Interviewer: The target is a zinc finger DksA/TraR C4-type domain-containing protein from Bacteria.
Target sequence: MAAMDKNKLVHFTKKLLTEYERVQKELGYLQTDIAELEGTSLVTEYEEKSSIEEQKDYILNFLTHDAAELKEIQLALQKTLDGTYGICERCGQTIEEDRLEAVPTGRYCKKCEEELEKEQR
Starting nanobody: QVQLQESGGGLVQPGGSLTLSCAASGYTSSAILSGWFRQAPGKENEGVAAISSSGSFITYADSVKGRFTISRDNAKDTVYLRMNSLKPEDTAIYYCASLYESPDTGVVELYWGQGTQVTVSS

A model of the two together, with the target as the first chain:
Amino acid sequence: MAAMDKNKLVHFTKKLLTEYERVQKELGYLQTDIAELEGTSLVTEYEEKSSIEEQKDYILNFLTHDAAELKEIQLALQKTLDGTYGICERCGQTIEEDRLEAVPTGRYCKKCEEELEKEQR
Amino acid sequence: QVQLQESGGGLVQPGGSLTLSCAASGYTSSAILSGWFRQAPGKENEGVAAISSSGSFITYADSVKGRFTISRDNAKDTVYLRMNSLKPEDTAIYYCASLYESPDTGVVELYWGQGTQVTVSS
């Protein structure tokens, strides 16, 4: 069984923790922006309702994306503790390190990712 | 060389509370990530909770949210799991795991404790 190099494991664990903090902070800012749009009475007197709803929809889309990313990071961090980080969920082989460097939450090796793309046609 | 020792398990009645401890020896610095896992009879290992060294990352399994609290004392290099409102379904051997980085070489090691039994029964 091919195991991830232990120096690489700490690298990815720290990278995941840093990204978690960044996304968590961004999510907090987006929630504040929504609250300000809903609470600003002066804005509602001078702006059309449709413009405010467009801004809220834009922010809610980012909130949904950030929430999904936090969940992926949480799952990846749990794998660093149970010894399965960097193992392809489909074939059980080690995920290529350059793929994990680009997307630390990656779940599949190159071969299995290509197979999944074919199945979605 | 890090060694992890769990303590605080035992027999408790439903609705009761226990606090588990995971004390580390062999390093002077805190683990970069630590967590608790459990294995119930006839079931697979389940991640229960995890915490980063700063405490900025904390996660729980859905089955224990609101009832269990993970915390750490970096000065004692100890991780805690406070378990409230215990149910028979929480009966398991509880293991701690920690990821340490060696200050000299940067090599990381994943360590597991030997486990502590928690039994919730009337």
No binder here has been made or tested: the structures and the outcomes alike are computed, and every effect on binding is a prediction. Residues are numbered sequentially along each chain. Will valine in place of Ala97 together with leucine in place of Val108 let the binder engage the target more strongly?

Designer: No, less strongly, by prediction. Both residues sit in CDR3. In the starting design, Ala97 only grazes the target's Leu81, while Val108 rests against the target's Lys6 and Val10. With both changed, the model gives no trustworthy placement, so the new contacts can't be read. Both new side chains are larger, and the likely problem is crowding, though the pair doesn't show which one matters. The starting design stays the best so far.

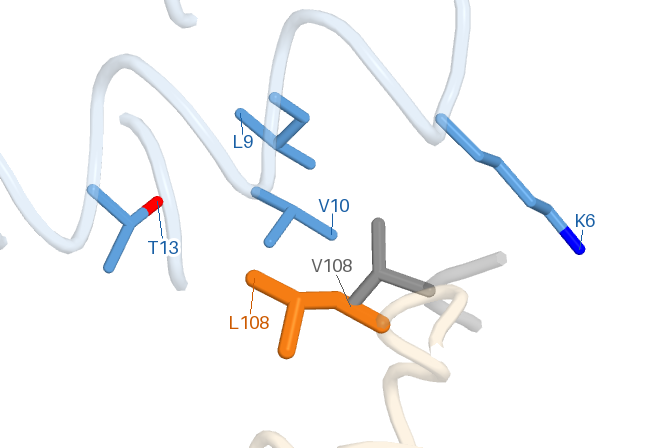
Leucine in place of Val108, near the target's Lys6, Leu9, Val10 and Thr13, with the old side chain gray, the new one orange and the target's residues blue. The close-ups each come from a single predicted structure, whose polar contacts are dashed; the text follows the consensus of the predictions, so the two can differ.

Interviewer: Can I order glutamate in place of Asp104 without worrying about losing binding?

Designer: Yes, binding is predicted to hold steady. Asp104 is in CDR3 but has no lasting contact with the target, and neither does Glu104. The substitution keeps the negative charge and adds a little length, so a small effect is plausible. It brings no gain, so Asp104 stays.

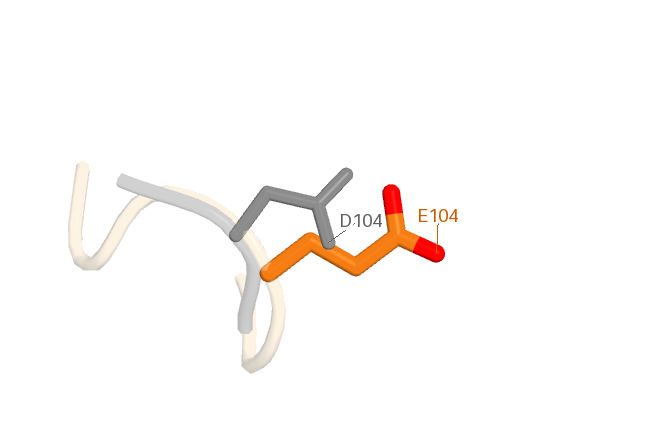
Glutamate in place of Asp104, with no target residue close enough to be drawn.

Interviewer: Does glycine in place of Ser30, combined with phenylalanine in place of Ser98, weaken or strengthen the binder's grip on the target?

Designer: It strengthens it, according to the prediction. Residue 30, in CDR1, has no steady target contact before or after. Residue 98, in CDR3, touches the target's Leu81 only lightly, as serine or as phenylalanine. The gains appear at neighbors: the binder's Leu33 now also reaches the target's Thr13, and Leu99 adds Val10. The large aromatic ring may help settle the loops, but that is an inference, and the two substitutions aren't separated. This candidate becomes the best design so far.

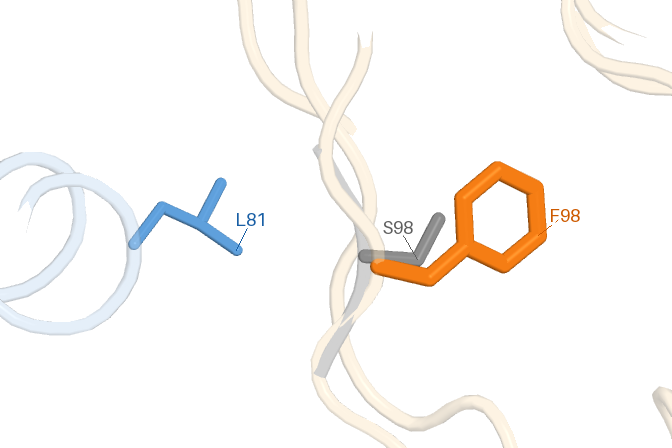
Phenylalanine in place of Ser98, beside the target's Leu81.

Interviewer: Will proline in place of Glu101, with tyrosine in place of Leu110, let this new best design engage the target more strongly?

Designer: No, far less strongly, the model predicts. Both positions are in CDR3. Glu101 forms a salt bridge with the target's Lys14, and Leu110 lies against the target's Leu81. Proline has no charge to offer Lys14, and tyrosine brings a bulky, partly polar ring to a greasy contact. Either could be at fault. The candidate has no reliable predicted pose, and it is dropped.

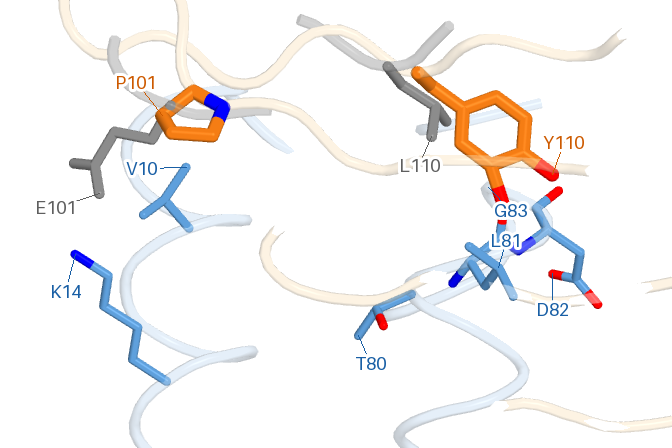
Proline in place of Glu101 and tyrosine in place of Leu110, near the target's Val10, Lys14, Thr80, Leu81, Asp82 and Gly83.

Interviewer: Can I order threonine in place of Ser52 plus phenylalanine in place of Leu110 without worrying about losing binding?

Designer: No, binding likely drops, and by a wide margin. Ser52, in CDR2, sits against the target's Leu17; Leu110 still covers Leu81. Phenylalanine is as greasy as leucine, so if residue 110 is responsible, size or shape is the likelier trouble. Threonine's extra bulk at 52 could equally contribute. Again no dependable pose emerges, and the best design so far is unchanged.

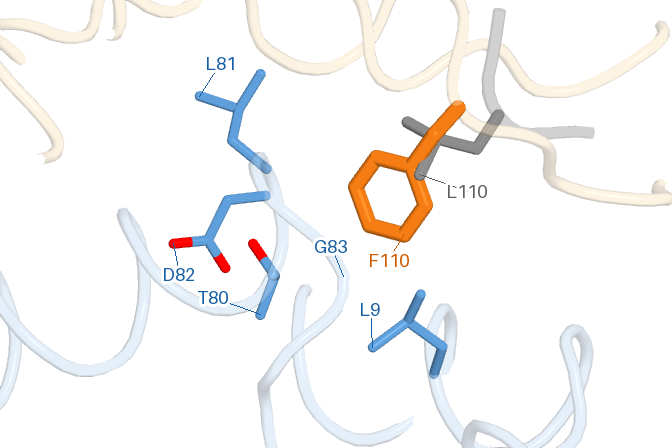
Phenylalanine in place of Leu110, near the target's Leu9, Thr80, Leu81, Asp82 and Gly83.

Interviewer: Does phenylalanine in place of Leu33, on its own, weaken or strengthen the grip?

Designer: It weakens it greatly, by prediction. Leu33, in CDR1, nestles among the target's Thr13, Leu77 and Leu81. Phenylalanine is also hydrophobic, so losing greasiness isn't the explanation; its larger, rigid ring probably fits poorly where leucine fits well. The model can't place this candidate convincingly. As a single substitution, it does point squarely at residue 33, and Leu33 is kept.

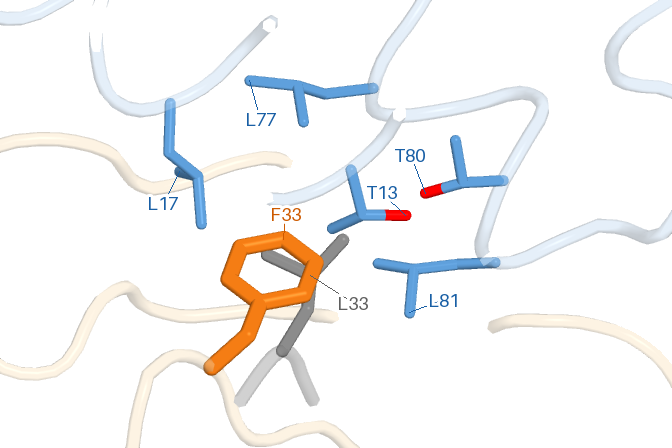
Phenylalanine in place of Leu33, near the target's Thr13, Leu17, Leu77, Thr80 and Leu81.

Interviewer: Will glycine in place of Phe98, alongside methionine in place of Glu109, let the binder engage the target more strongly?

Designer: No, the prediction is for much weaker engagement. Both are CDR3 positions. Phe98 brushes the target's Leu81, and Glu109 makes a salt bridge with the target's Lys6. Glycine removes the aromatic side chain, and uncharged methionine can't replace the salt bridge. Those losses fit the result, but their shares are unknown, and there is no reliable pose to inspect. Phe98 and Glu109 both remain.

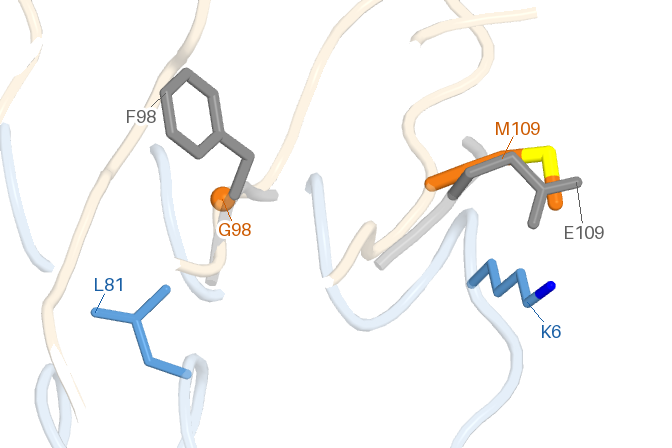
Glycine in place of Phe98 and methionine in place of Glu109, near the target's Lys6 and Leu81.

Interviewer: Can I order tryptophan in place of Ala50 with valine in place of Ser52 without worrying about losing binding?

Designer: No, a large drop is expected. Ala50 and Ser52 are both in CDR2; the first lightly touches the target's Leu81, the second rests on Leu17. Tryptophan is far bigger than alanine and may simply lack room, while valine swaps a small polar side chain for a bulkier greasy one. The pair can't be untangled, and its pose is not trustworthy. This candidate isn't carried forward.

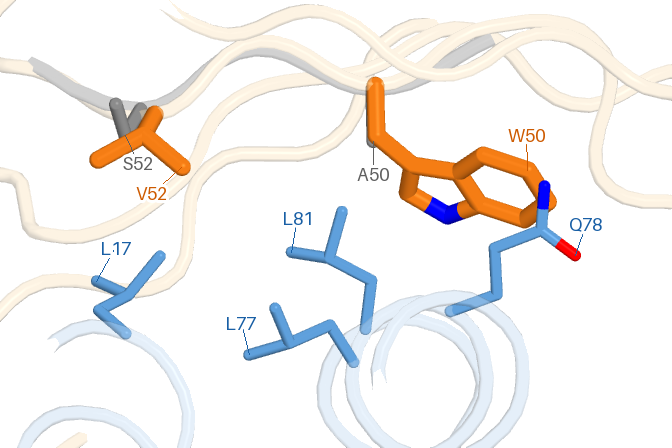
Tryptophan in place of Ala50 and valine in place of Ser52, laid onto the earlier design's pose, near the target's Leu17, Leu77, Gln78 and Leu81.

Interviewer: Does tyrosine in place of Ala97, with serine in place of Leu99, weaken or strengthen the grip?

Designer: It weakens it severely, in the model's estimate. Leu99, in CDR3, packs against the target's Val10 and Thr13; Ala97 has just a slight contact with Leu81. Serine is smaller and polar, so it should cover Val10 less well, and tyrosine is much larger than alanine. Both are plausible causes. No clear placement results, and the best design so far stands.

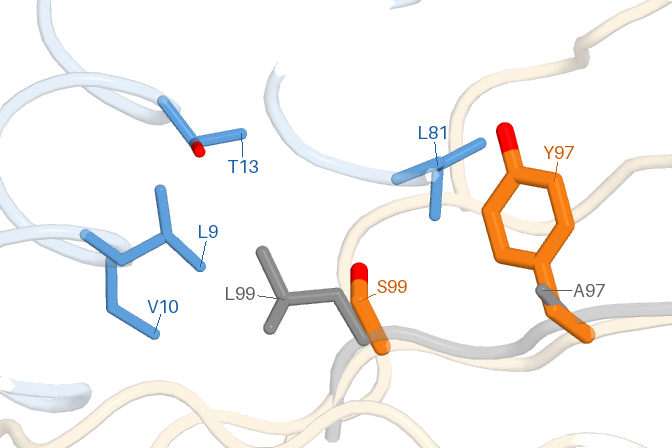
Tyrosine in place of Ala97 and serine in place of Leu99, laid onto the earlier design's pose, near the target's Leu9, Val10, Thr13 and Leu81.

Interviewer: Will leucine in place of Ile32, together with valine in place of Ala97, let the binder engage the target more strongly?

Designer: No, less strongly, by prediction. Ile32, in CDR1, packs against the target's Val10 and Thr13; Leu32 merely skims Leu17. Val97 has no steady contact. Elsewhere, the binder's Leu33 loses Thr13 and Leu77, and Thr59 loses Gln74. Isoleucine and leucine are equally greasy, so a difference in shape may matter, though Val97 could share the blame. Ile32 and Ala97 stay.

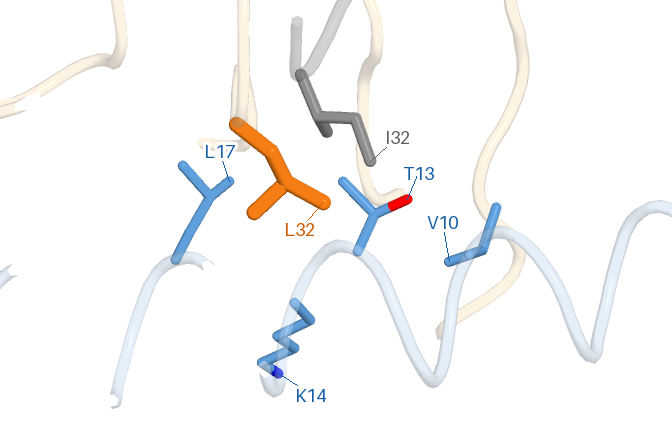
Leucine in place of Ile32, near the target's Val10, Thr13, Lys14 and Leu17.

Interviewer: Can I order aspartate in place of Ser34 and serine in place of Gly106 without worrying about losing binding?

Designer: Yes, binding should hold about steady, by prediction. Residue 34, in CDR1, lightly touches the target's Leu81 before and after; residue 106, in CDR3, does the same with Asn7. With those marginal contacts unchanged, a flat result is reasonable. There is no improvement, so neither substitution is adopted.

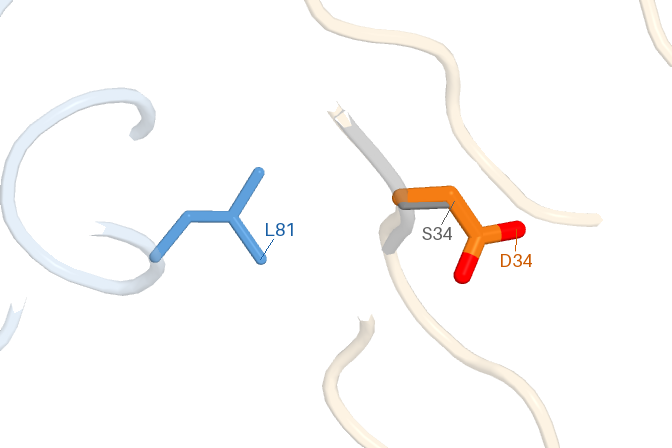
Aspartate in place of Ser34, beside the target's Leu81.

Interviewer: Does threonine in place of Ser34, alone, weaken or strengthen the grip?

Designer: It strengthens it, the prediction says. Yet Thr34 meets the target's Leu81 as lightly as Ser34 does, and the contacts don't explain the gain. Threonine does add a methyl group while keeping the hydroxyl. This candidate becomes the best design so far.

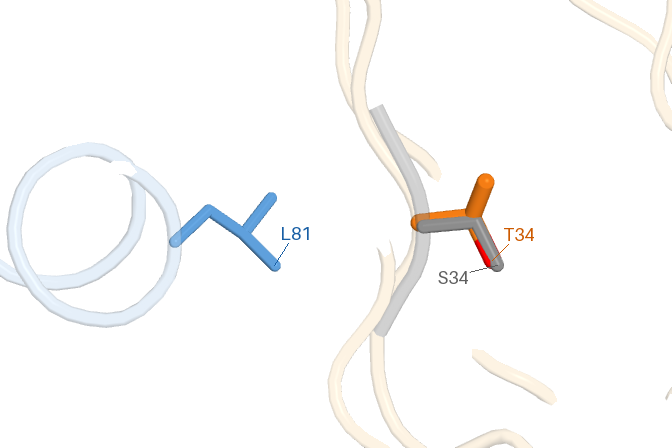
Threonine in place of Ser34, beside the target's Leu81.

Interviewer: Will aspartate in place of Ser29, with alanine in place of Val108, let the binder engage the target more strongly?

Designer: Yes, more strongly, by prediction. Residue 29, in CDR1, has no steady target contact either way. At 108, valine packs on the target's Lys6 and Val10, while alanine packs on Lys6 and Asn7. Around it, Glu101 gains contact with Val10, Gly106 makes a backbone hydrogen bond to Asn7, and Leu110 reaches Lys6. The price is Glu109's salt bridge with Lys6. Smaller alanine may let the loop sit closer, but Asp29's share is unknown. Both substitutions enter the best design so far.

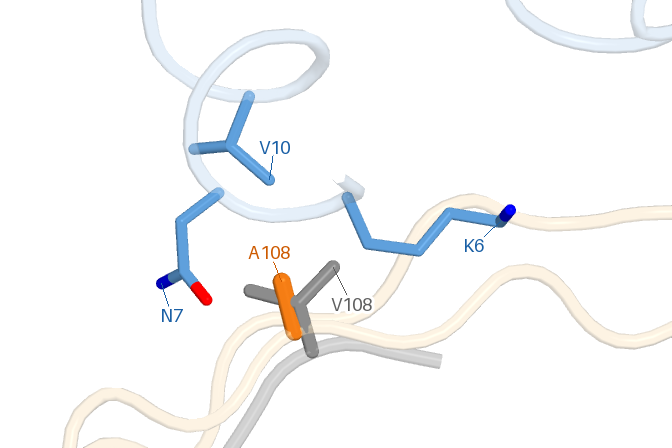
Alanine in place of Val108, near the target's Lys6, Asn7 and Val10.

Interviewer: Can I order valine in place of Ala108, plus glutamate in place of Leu110, without worrying about losing binding?

Designer: No, binding likely drops sharply. Glu110 keeps contact with the target's Lys6 but loses Leu81, and Val108 touches only Val10. The whole pose shifts: Leu33 loses Thr13, Leu77 and Leu81, while Ser54 gains a hydrogen bond to Glu21 and Tyr60 a backbone one to Gln78. A charged side chain probably suits greasy Leu81 badly, even with Lys6 nearby. The previous best is retained.

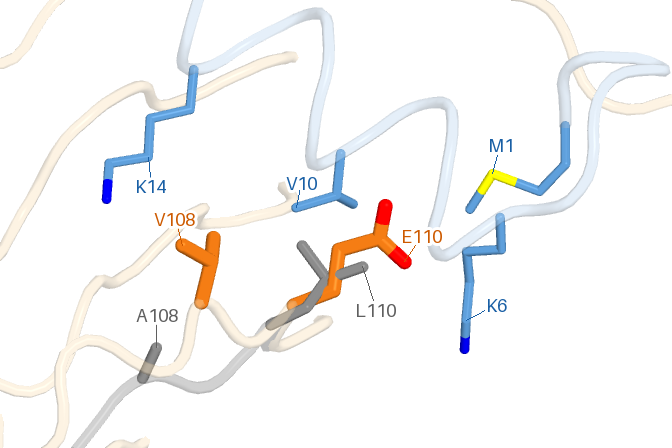
Valine in place of Ala108 and glutamate in place of Leu110, with the old binder laid onto the new pose, near the target's Met1, Lys6, Val10 and Lys14.

Interviewer: Does valine in place of Ala108, by itself, weaken or strengthen the grip?

Designer: It weakens it, by prediction. Val108 regains the target's Val10 but gives up Asn7. Glu101 loses Val10, Gly106 loses its backbone hydrogen bond to Asn7, and Leu110 loses Lys6. Valine's extra bulk probably disturbs its neighbors. Ala108 stays.

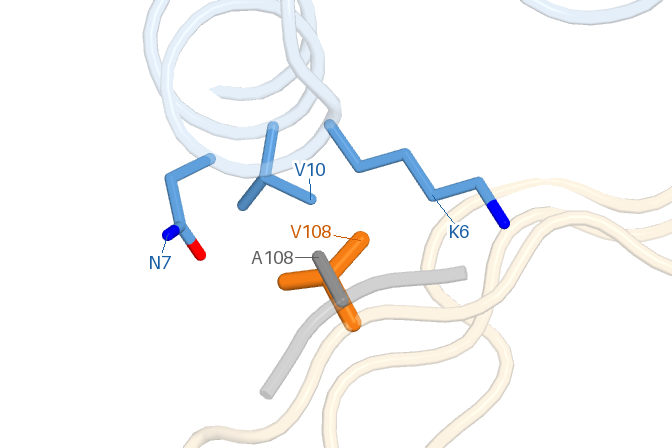
Valine in place of Ala108, near the target's Lys6, Asn7 and Val10.

Interviewer: Which design is best overall?

Designer: The one carrying Asp29, Gly30, Thr34, Phe98 and Ala108. It is predicted to bind far better than the start, with moderate confidence in its interface.
Final sequence: QVQLQESGGGLVQPGGSLTLSCAASGYTDGAILTGWFRQAPGKENEGVAAISSSGSFITYADSVKGRFTISRDNAKDTVYLRMNSLKPEDTAIYYCAFLYESPDTGVAELYWGQGTQVTVSS

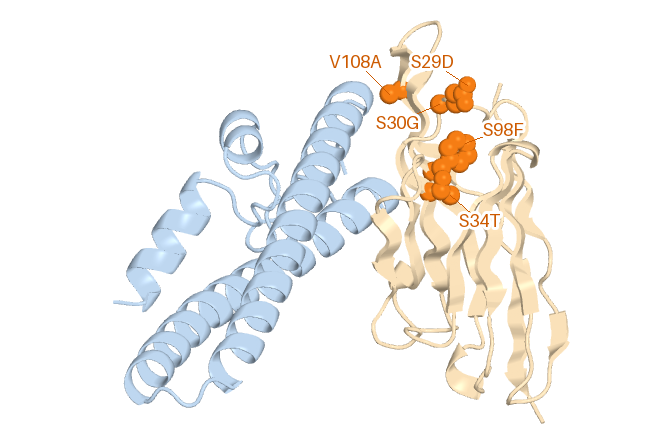
The whole final complex, target pale blue and binder pale orange, with the side chains that differ from the start as orange spheres.

Interviewer: What does this target want from a binder?

Designer: The predictions favor a snug, greasy core with charges at its edge. Leu33 is the clearest anchor, against the target's Thr13, Leu77 and Leu81; even phenylalanine fails there. Leu110 should stay leucine: tyrosine, phenylalanine and glutamate all accompany large losses, and glutamate makes matters worse than Val108 alone does. Ile32 and Leu99 appear to suit the Val10 side, though their substitutions were only tried in pairs.

Position 108 favors small alanine over valine. Keeping 50, 52 and 97 small also looks prudent, again with the doubt that pairs leave. Glu101 suits Lys14; Glu109 can pair with Lys6, but the best design manages without that bridge. Phe57, across Leu17, Tyr20, Gln74 and Leu77, is a large contact that remains untested by substitution.

Away from the core there is more freedom: Asp104 tolerates glutamate, and Thr34 helps for reasons the contacts don't reveal. Avoid bulk in the tight spots, and avoid charge against Leu81 at position 110.